The target is a TfoX N-terminal domain-containing protein from unclassified Chloroflexota.

Target sequence: MPYNLNLAQRIREILGVRSGLIEKKMFGGVGFLINGNMSCGVLGNDLIVRVGPDRNVSALSQAFAMPFLAPGGKPMAGWVLVALEGLQNDQDLQRWVEQGNEYAQSLPEKK

Starting minibinder sequence: SLLRYAGIVIMQRENPGEFKKLAKESKKVRDELKSLVEALEKGDKRYEVDDKDFDDLKDLLNEVKDIQ

Predicted structure:
């Protein structure tokens, strides 16, 4: 089992039933997509969140948040990894997940 | 390597034109792409992706594999 199943379940409970939401296995983890656009996911014990470029600096200022890296090793602007230590409080997890949802919902639907 | 490969899959899915440009310009990126495709072909469950994402990665690798 390559990813934290409890973290994934906590995310499912926050997301509930919502239009356009799908869950998709990806790279040994799970991704949550809104209208075909990735919002967040679980990689090992870490949360990956697409906060978007406008929130990039503020998101990276938070404890336990770190850049997610593009191929070749450069940060992907608007993508953040959050270590499990920063997610123990359900309100903190909810705030991260809702940022991903807000950004994914702002994008054109992918088919 | 899991995080590195996740970056490849996400960038291919979310920014495929930019990823293609990066793969053409960078041997390091081409090598990372090759390593991921080889791991997926071996059936490593840690790196499992859906069939469409895998097909797209294979197609890109075939397009760029001969660039120096």

All structures and effects described here come from computation, not measurement.

## Design 1: R13Q, F19Y and D53E

In the starting binder, R13 lies against the target's like-charged K24 and makes a backbone hydrogen bond with its K110. The binder's F19 rests on target P71, and D53 has no lasting contact. With R13Q, F19Y and D53E, computed binding is essentially unchanged, so the start remains the parent sequence.

Q13 only grazes target K110, and Y19 keeps the proline contact. Any relief of charge repulsion may be offset by the loss of two backbone hydrogen bonds from the binder's loop.

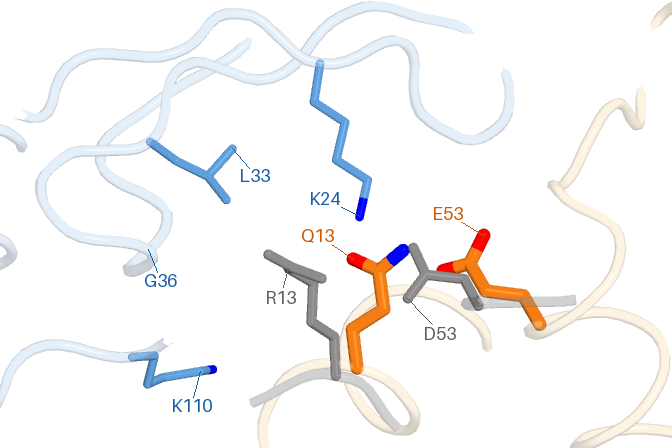
R13Q and D53E with target K24, L33, G36 and K110; old side chains are gray, new ones orange and target residues blue. These views use one predicted model apiece and draw its polar contacts as dashes; the text counts only contacts that most of the models share.

## Design 2: Y5F and M11F

Both mutations lie in the binder's first helix, where Y5 has no steady partner and M11 touches target P71. The design is predicted to bind more tightly and becomes the parent sequence.

F5 now meets target F27, while F11 spreads across the target loop residues A70, P71 and M76. Aromatic faces pack well against proline and other rings, so either mutation could account for the gain.

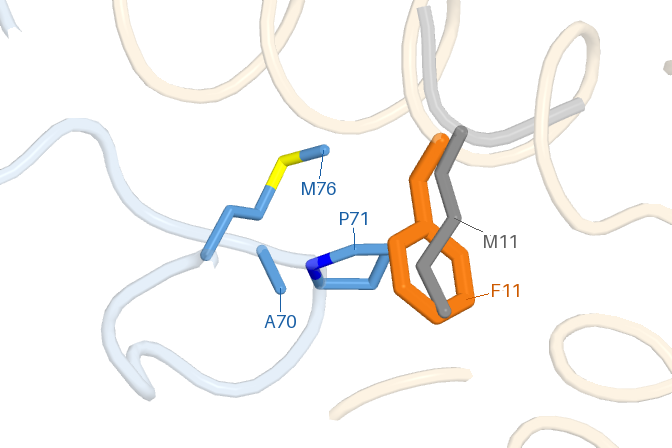
M11F with target A70, P71 and M76.

## Design 3: I10F and R46L

I10, on the first helix, nestles among the target's M26, F68 and W79, and the loop residue R46 touches target M1. Combining I10F with R46L brings a large predicted loss.

F10 turns toward target K24, M26 and M38, and L46 scarcely reaches target F27. The whole binder shifts, pulling its L2 and F5 off that phenylalanine. The ring may not fit the space that isoleucine occupies, although R46L could share the blame.

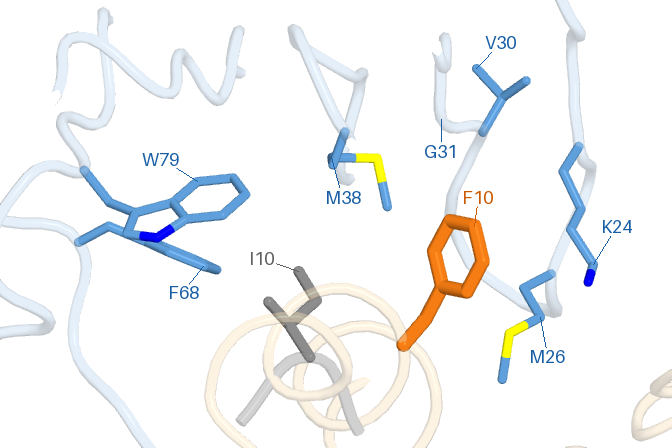
I10F with target K24, M26, M38, F68 and W79.

## Design 4: I10S and R46Y

I10S puts a small polar side chain into the same hydrophobic cluster, while R46Y replaces the arginine that touches target M1. This design ranks worse than the parent sequence.

Of the isoleucine's partners on the target, S10 keeps only F68, and Y46 merely brushes target P2 and G28. Serine probably leaves the hollow underfilled. Taken with design 3, this suggests that position 10 is sensitive to size, though both designs also remove R46.

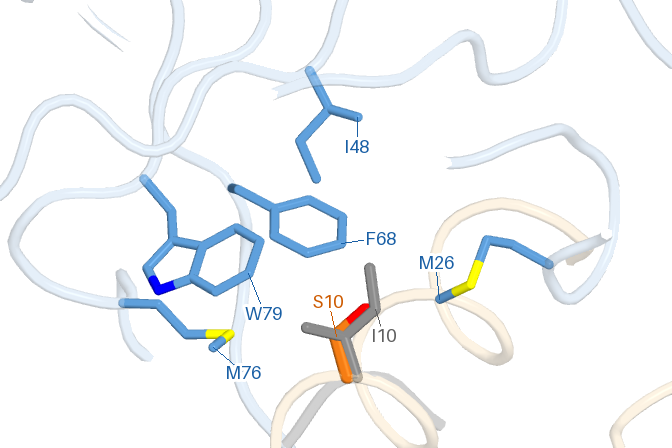
I10S with target M26, F68 and W79.

## Design 5: L2F and L3M

At the start of the first helix, L2 leans on target F27, and L3 on target L43 and L81. L2F and L3M together leave predicted binding about level, and neither is kept.

F2 additionally reaches target G28 and L43, and M3 reaches target F68. These extra contacts bring no evident benefit, perhaps because the leucines already cover this greasy patch adequately.

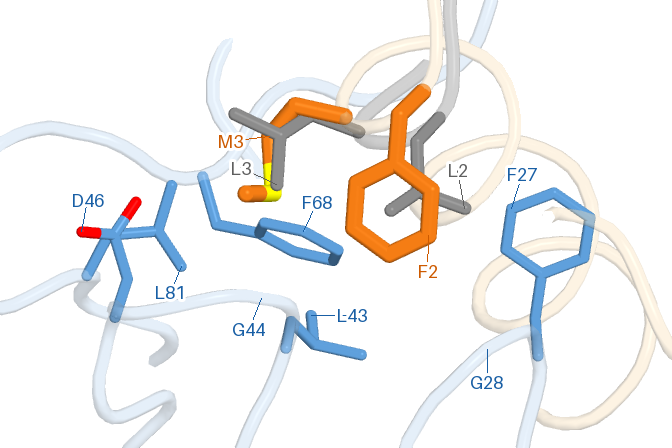
L2F and L3M with target F27, G28, L43, F68 and L81.

## Design 6: R13L, D51E and N62D

R13L removes the positive charge beside target K24. D51E and N62D alter fourth-helix residues that have no regular contact with the target. Computed binding goes up, and all three mutations enter the parent sequence.

L13 lightly touches target K24, M26, L33 and K110, and the neighboring binder residue E14 gains packing against target M38 and R50. A neutral side chain that suits the hydrocarbon stems of the lysines is a plausible explanation. Charge removal alone may not suffice, since the design with Q13 shows no gain.

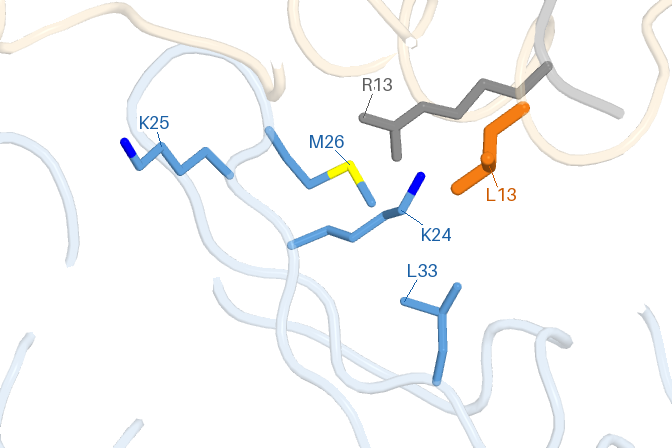
R13L with target K24, M26 and L33.

## Design 7: L13F and L40F

L13F enlarges the leucine that skims target K24 and its neighbors, and L40F enlarges a third-helix residue resting on target F27. The pair is predicted to impair binding.

F13 settles against target K24 and L33, and F40 stays on target F27. However, the binder's E14 loses its packing on target M38, and its A39 leaves target F27. The rings may gain their places by displacing nearby side chains.

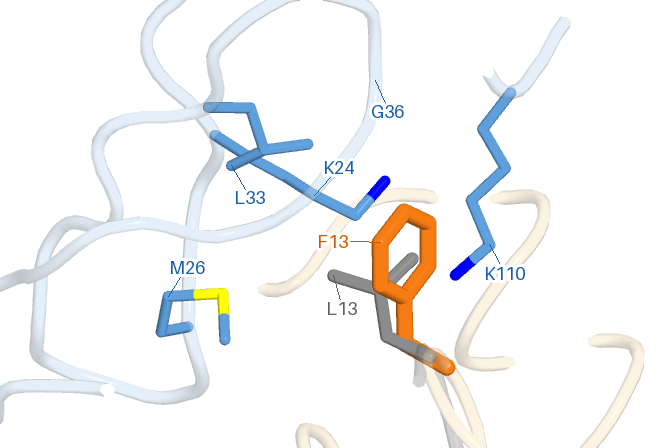
L13F with target K24, L33 and K110.

## Design 8: L3K and A39V

The binder's L3 covers target L43 and L81, and its A39, in the third helix, touches target F27. With L3K and A39V, the design ranks about the same, so the parent sequence stands.

K3 exchanges hydrophobic packing for a salt bridge to target D46, while V39 retains the alanine's contact. Position 3 appears to lie where either kind of interaction can serve.

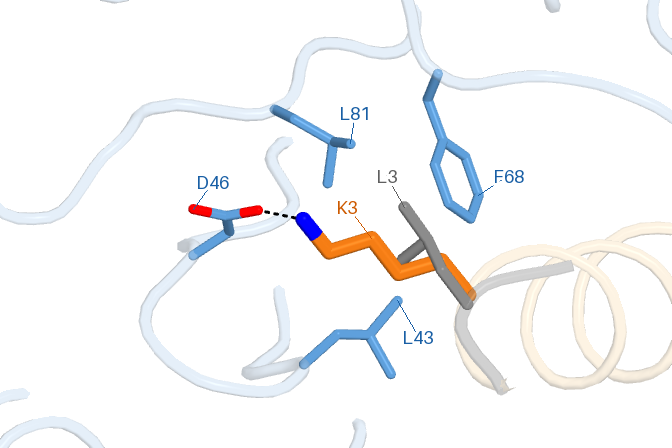
L3K with target L43, D46 and L81.

## Design 9: F5T and I8Y

These mutations shrink F5, which lies on target F27, and enlarge I8, which lies on target P71. The design is predicted to bind much more weakly.

Both new residues keep the same partners, but the binder's L2 loses target F27, its V9 loses target M26, and its K28 no longer hydrogen-bonds to the backbone of target G72. Threonine offers less hydrophobic surface, and tyrosine may crowd the proline loop; the two effects cannot be separated.

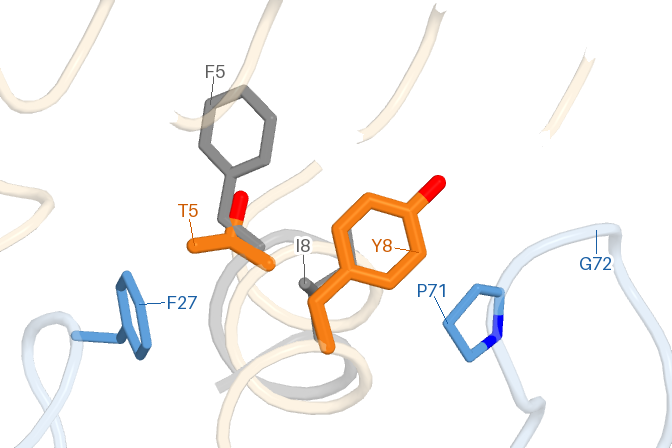
F5T and I8Y with target F27, P71 and G72.

## Design 10: E14I, L22F and L40F

E14, at the end of the first helix, forms salt bridges with target R50 and K110, hydrogen-bonds to the backbone of target M38 and touches target W79. The binder's L22 grazes target P71, and its L40 contacts target F27. With E14I, L22F and L40F, computed binding goes down sharply.

I14 retains only the tryptophan contact, while both phenylalanines keep the leucines' partners. Isoleucine cannot satisfy the charged and polar groups around it, making E14I the likeliest cause, though L40F also appears in the lower-ranked design 7.

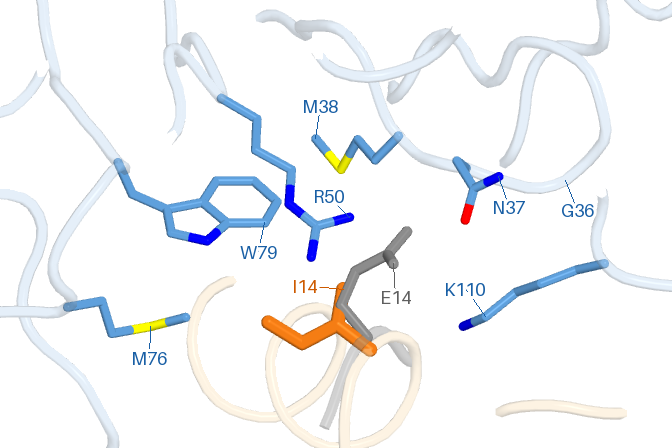
E14I with target M38, R50, W79 and K110.

## Design 11: I10M and V29T

In the current parent sequence, I10 contacts target M38, F68 and W79, and V29, in the third helix, sits against target P71. I10M with V29T ranks far worse.

M10 touches only target M26, and the more polar T29 hardly meets the proline. Methionine is hydrophobic, but its flexible chain apparently fails to reproduce isoleucine's compact, branched fit. As with phenylalanine and serine at this position, the W79 contact disappears and a second mutation clouds the attribution.

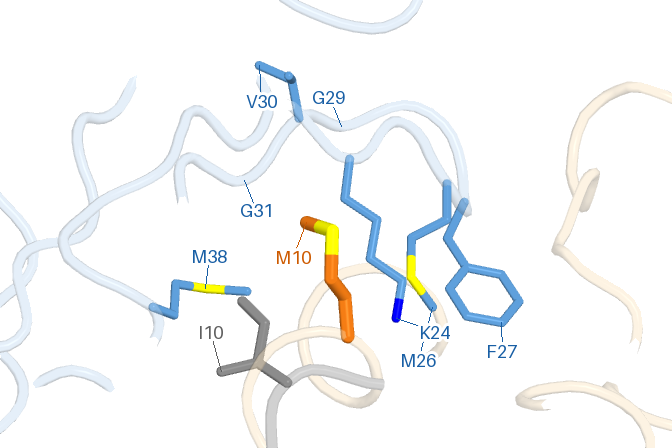
I10M with target M26 and M38.

## Design 12: F19V and E48K

F19, in the second helix, packs against target P71. The loop residue E48 forms a salt bridge with target K25 and a backbone hydrogen bond with target F27. F19V and E48K produce a predicted loss.

V19 falls almost out of reach of the proline, and K48 loses both polar interactions. Placing a positive charge near the target's lysine probably loosens the loop, and the smaller valine may add to the cost.

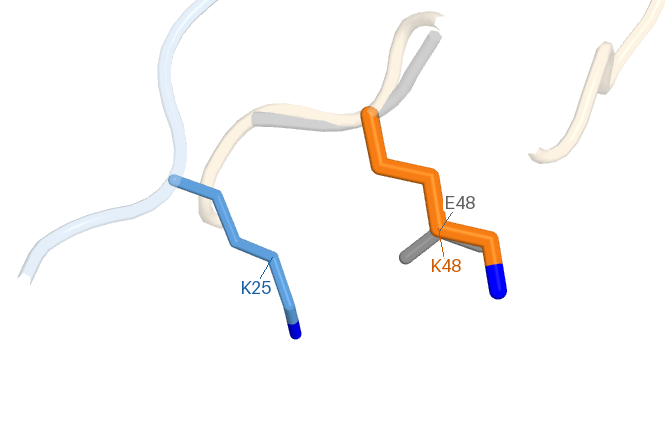
E48K with target K25.

## Design 13: A6F and N15Y

A6, in the first helix, touches only target L43, and N15, in the following loop, barely reaches target M76. A6F and N15Y are predicted to improve binding, and both join the parent sequence.

F6 extends among target M26, G29, G41, L43, I48 and F68, apparently filling a hydrophobic pocket that alanine leaves vacant. Y15 lies on target M76 and hydrogen-bonds to target R50 and W79, combining a ring for packing with a polar tip. Both plausibly contribute.

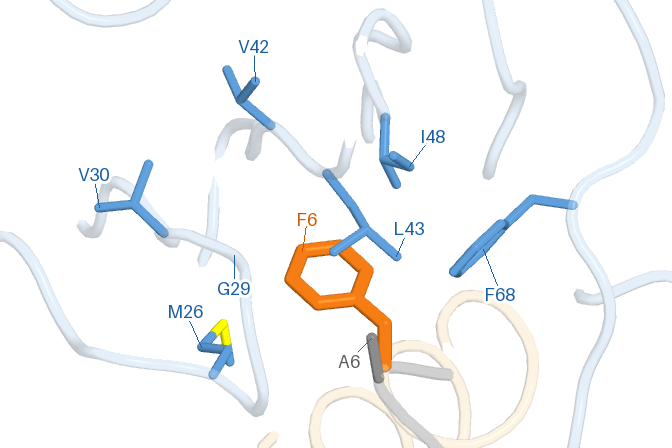
A6F with target M26, G29, L43, I48 and F68.

## Design 14: F19W and E48D

F19W enlarges the ring on target P71, and E48D shortens the acid paired with target K25. Computed binding holds steady, and the parent sequence is retained.

W19 still covers the proline, and D48 preserves both the salt bridge and the backbone bond to target F27. In light of design 12, aromatic character at position 19 and negative charge at position 48 seem to matter more than exact size.

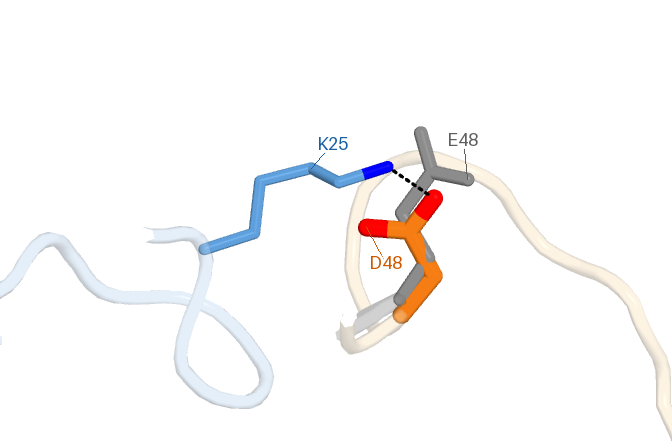
E48D with target K25.

## Design 15: L13R, Y15N and D62N

Three binder positions return to their starting residues. L13 contacts target K24 and K110, Y15 engages target R50, M76 and W79, and D62 has no steady partner. The design is predicted to bind more weakly.

N15 forfeits the tyrosine's hydrogen bonds, R13 restores like charges at target K24, and the binder's D53 loses its salt bridge to that lysine. Since F6 is still present, the loss suggests that at least one of the reverted residues matters in its own right.

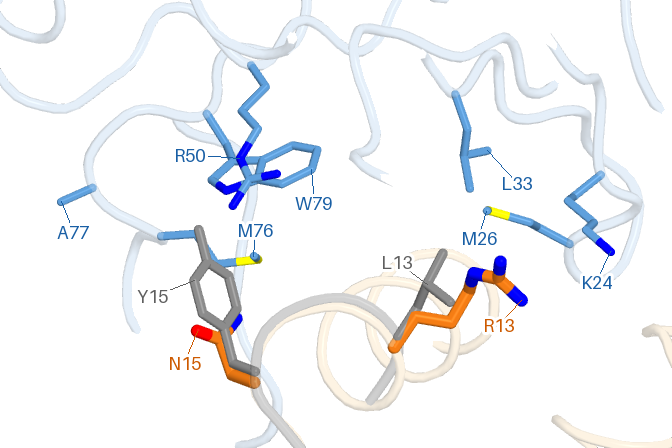
L13R and Y15N with target K24, M26, R50, M76 and W79.

## Design 16: L13I, Y15D and Y47I

L13I and Y15D again alter the residues facing target K24 and R50, while Y47I replaces a loop tyrosine lying on target P2 and F27. The result is a large predicted loss.

I13 stays against target K24, but D15 finds no lasting partner, and I47 keeps only target F27. The binder's F6 also loses target F68. Aspartate seems too short to stand in for tyrosine, despite the target's nearby arginine, though the other two mutations may contribute.

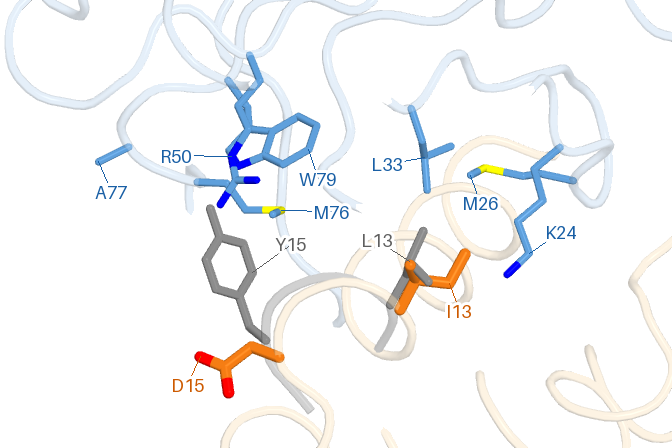
L13I and Y15D with target K24, R50, M76 and W79.

## What the predictions favor

Design 13 is the best overall, ranking far better than the start with a confidently predicted interface. It carries Y5F, A6F, M11F, R13L, N15Y, D51E and N62D.

Final sequence: SLLRFFGIVIFQLEYPGEFKKLAKESKKVRDELKSLVEALEKGDKRYEVDEKDFDDLKDLLDEVKDIQ

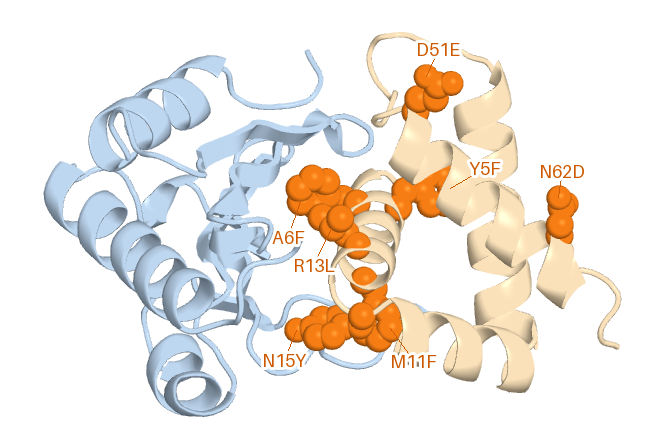
The final complex, with the target pale blue, the binder pale orange and side chains that differ from the start shown as orange spheres.

Although no mutation is tested alone, the predictions favor a hydrophobic first helix whose side chains match the spaces available. Phenylalanine at binder position 6 fills the pocket by target L43 and I48, and isoleucine at 10 fits against target F68 and W79. Rings at 5 and 47 help enclose target F27, while rings at 11 and 19 cover target P71.

Around this core, the predictions favor leucine at binder position 13, glutamate at 14 for target R50 and K110, tyrosine at 15 for target R50 and W79, and an acid at 48 for target K25. Positions 2 and 3 are more permissive. They argue against positive charge facing the target's K24 or K25, replacing the binder's I10, E14 or Y15, and adding bulk at positions 8, 13 or 40, where the existing side chains appear large enough.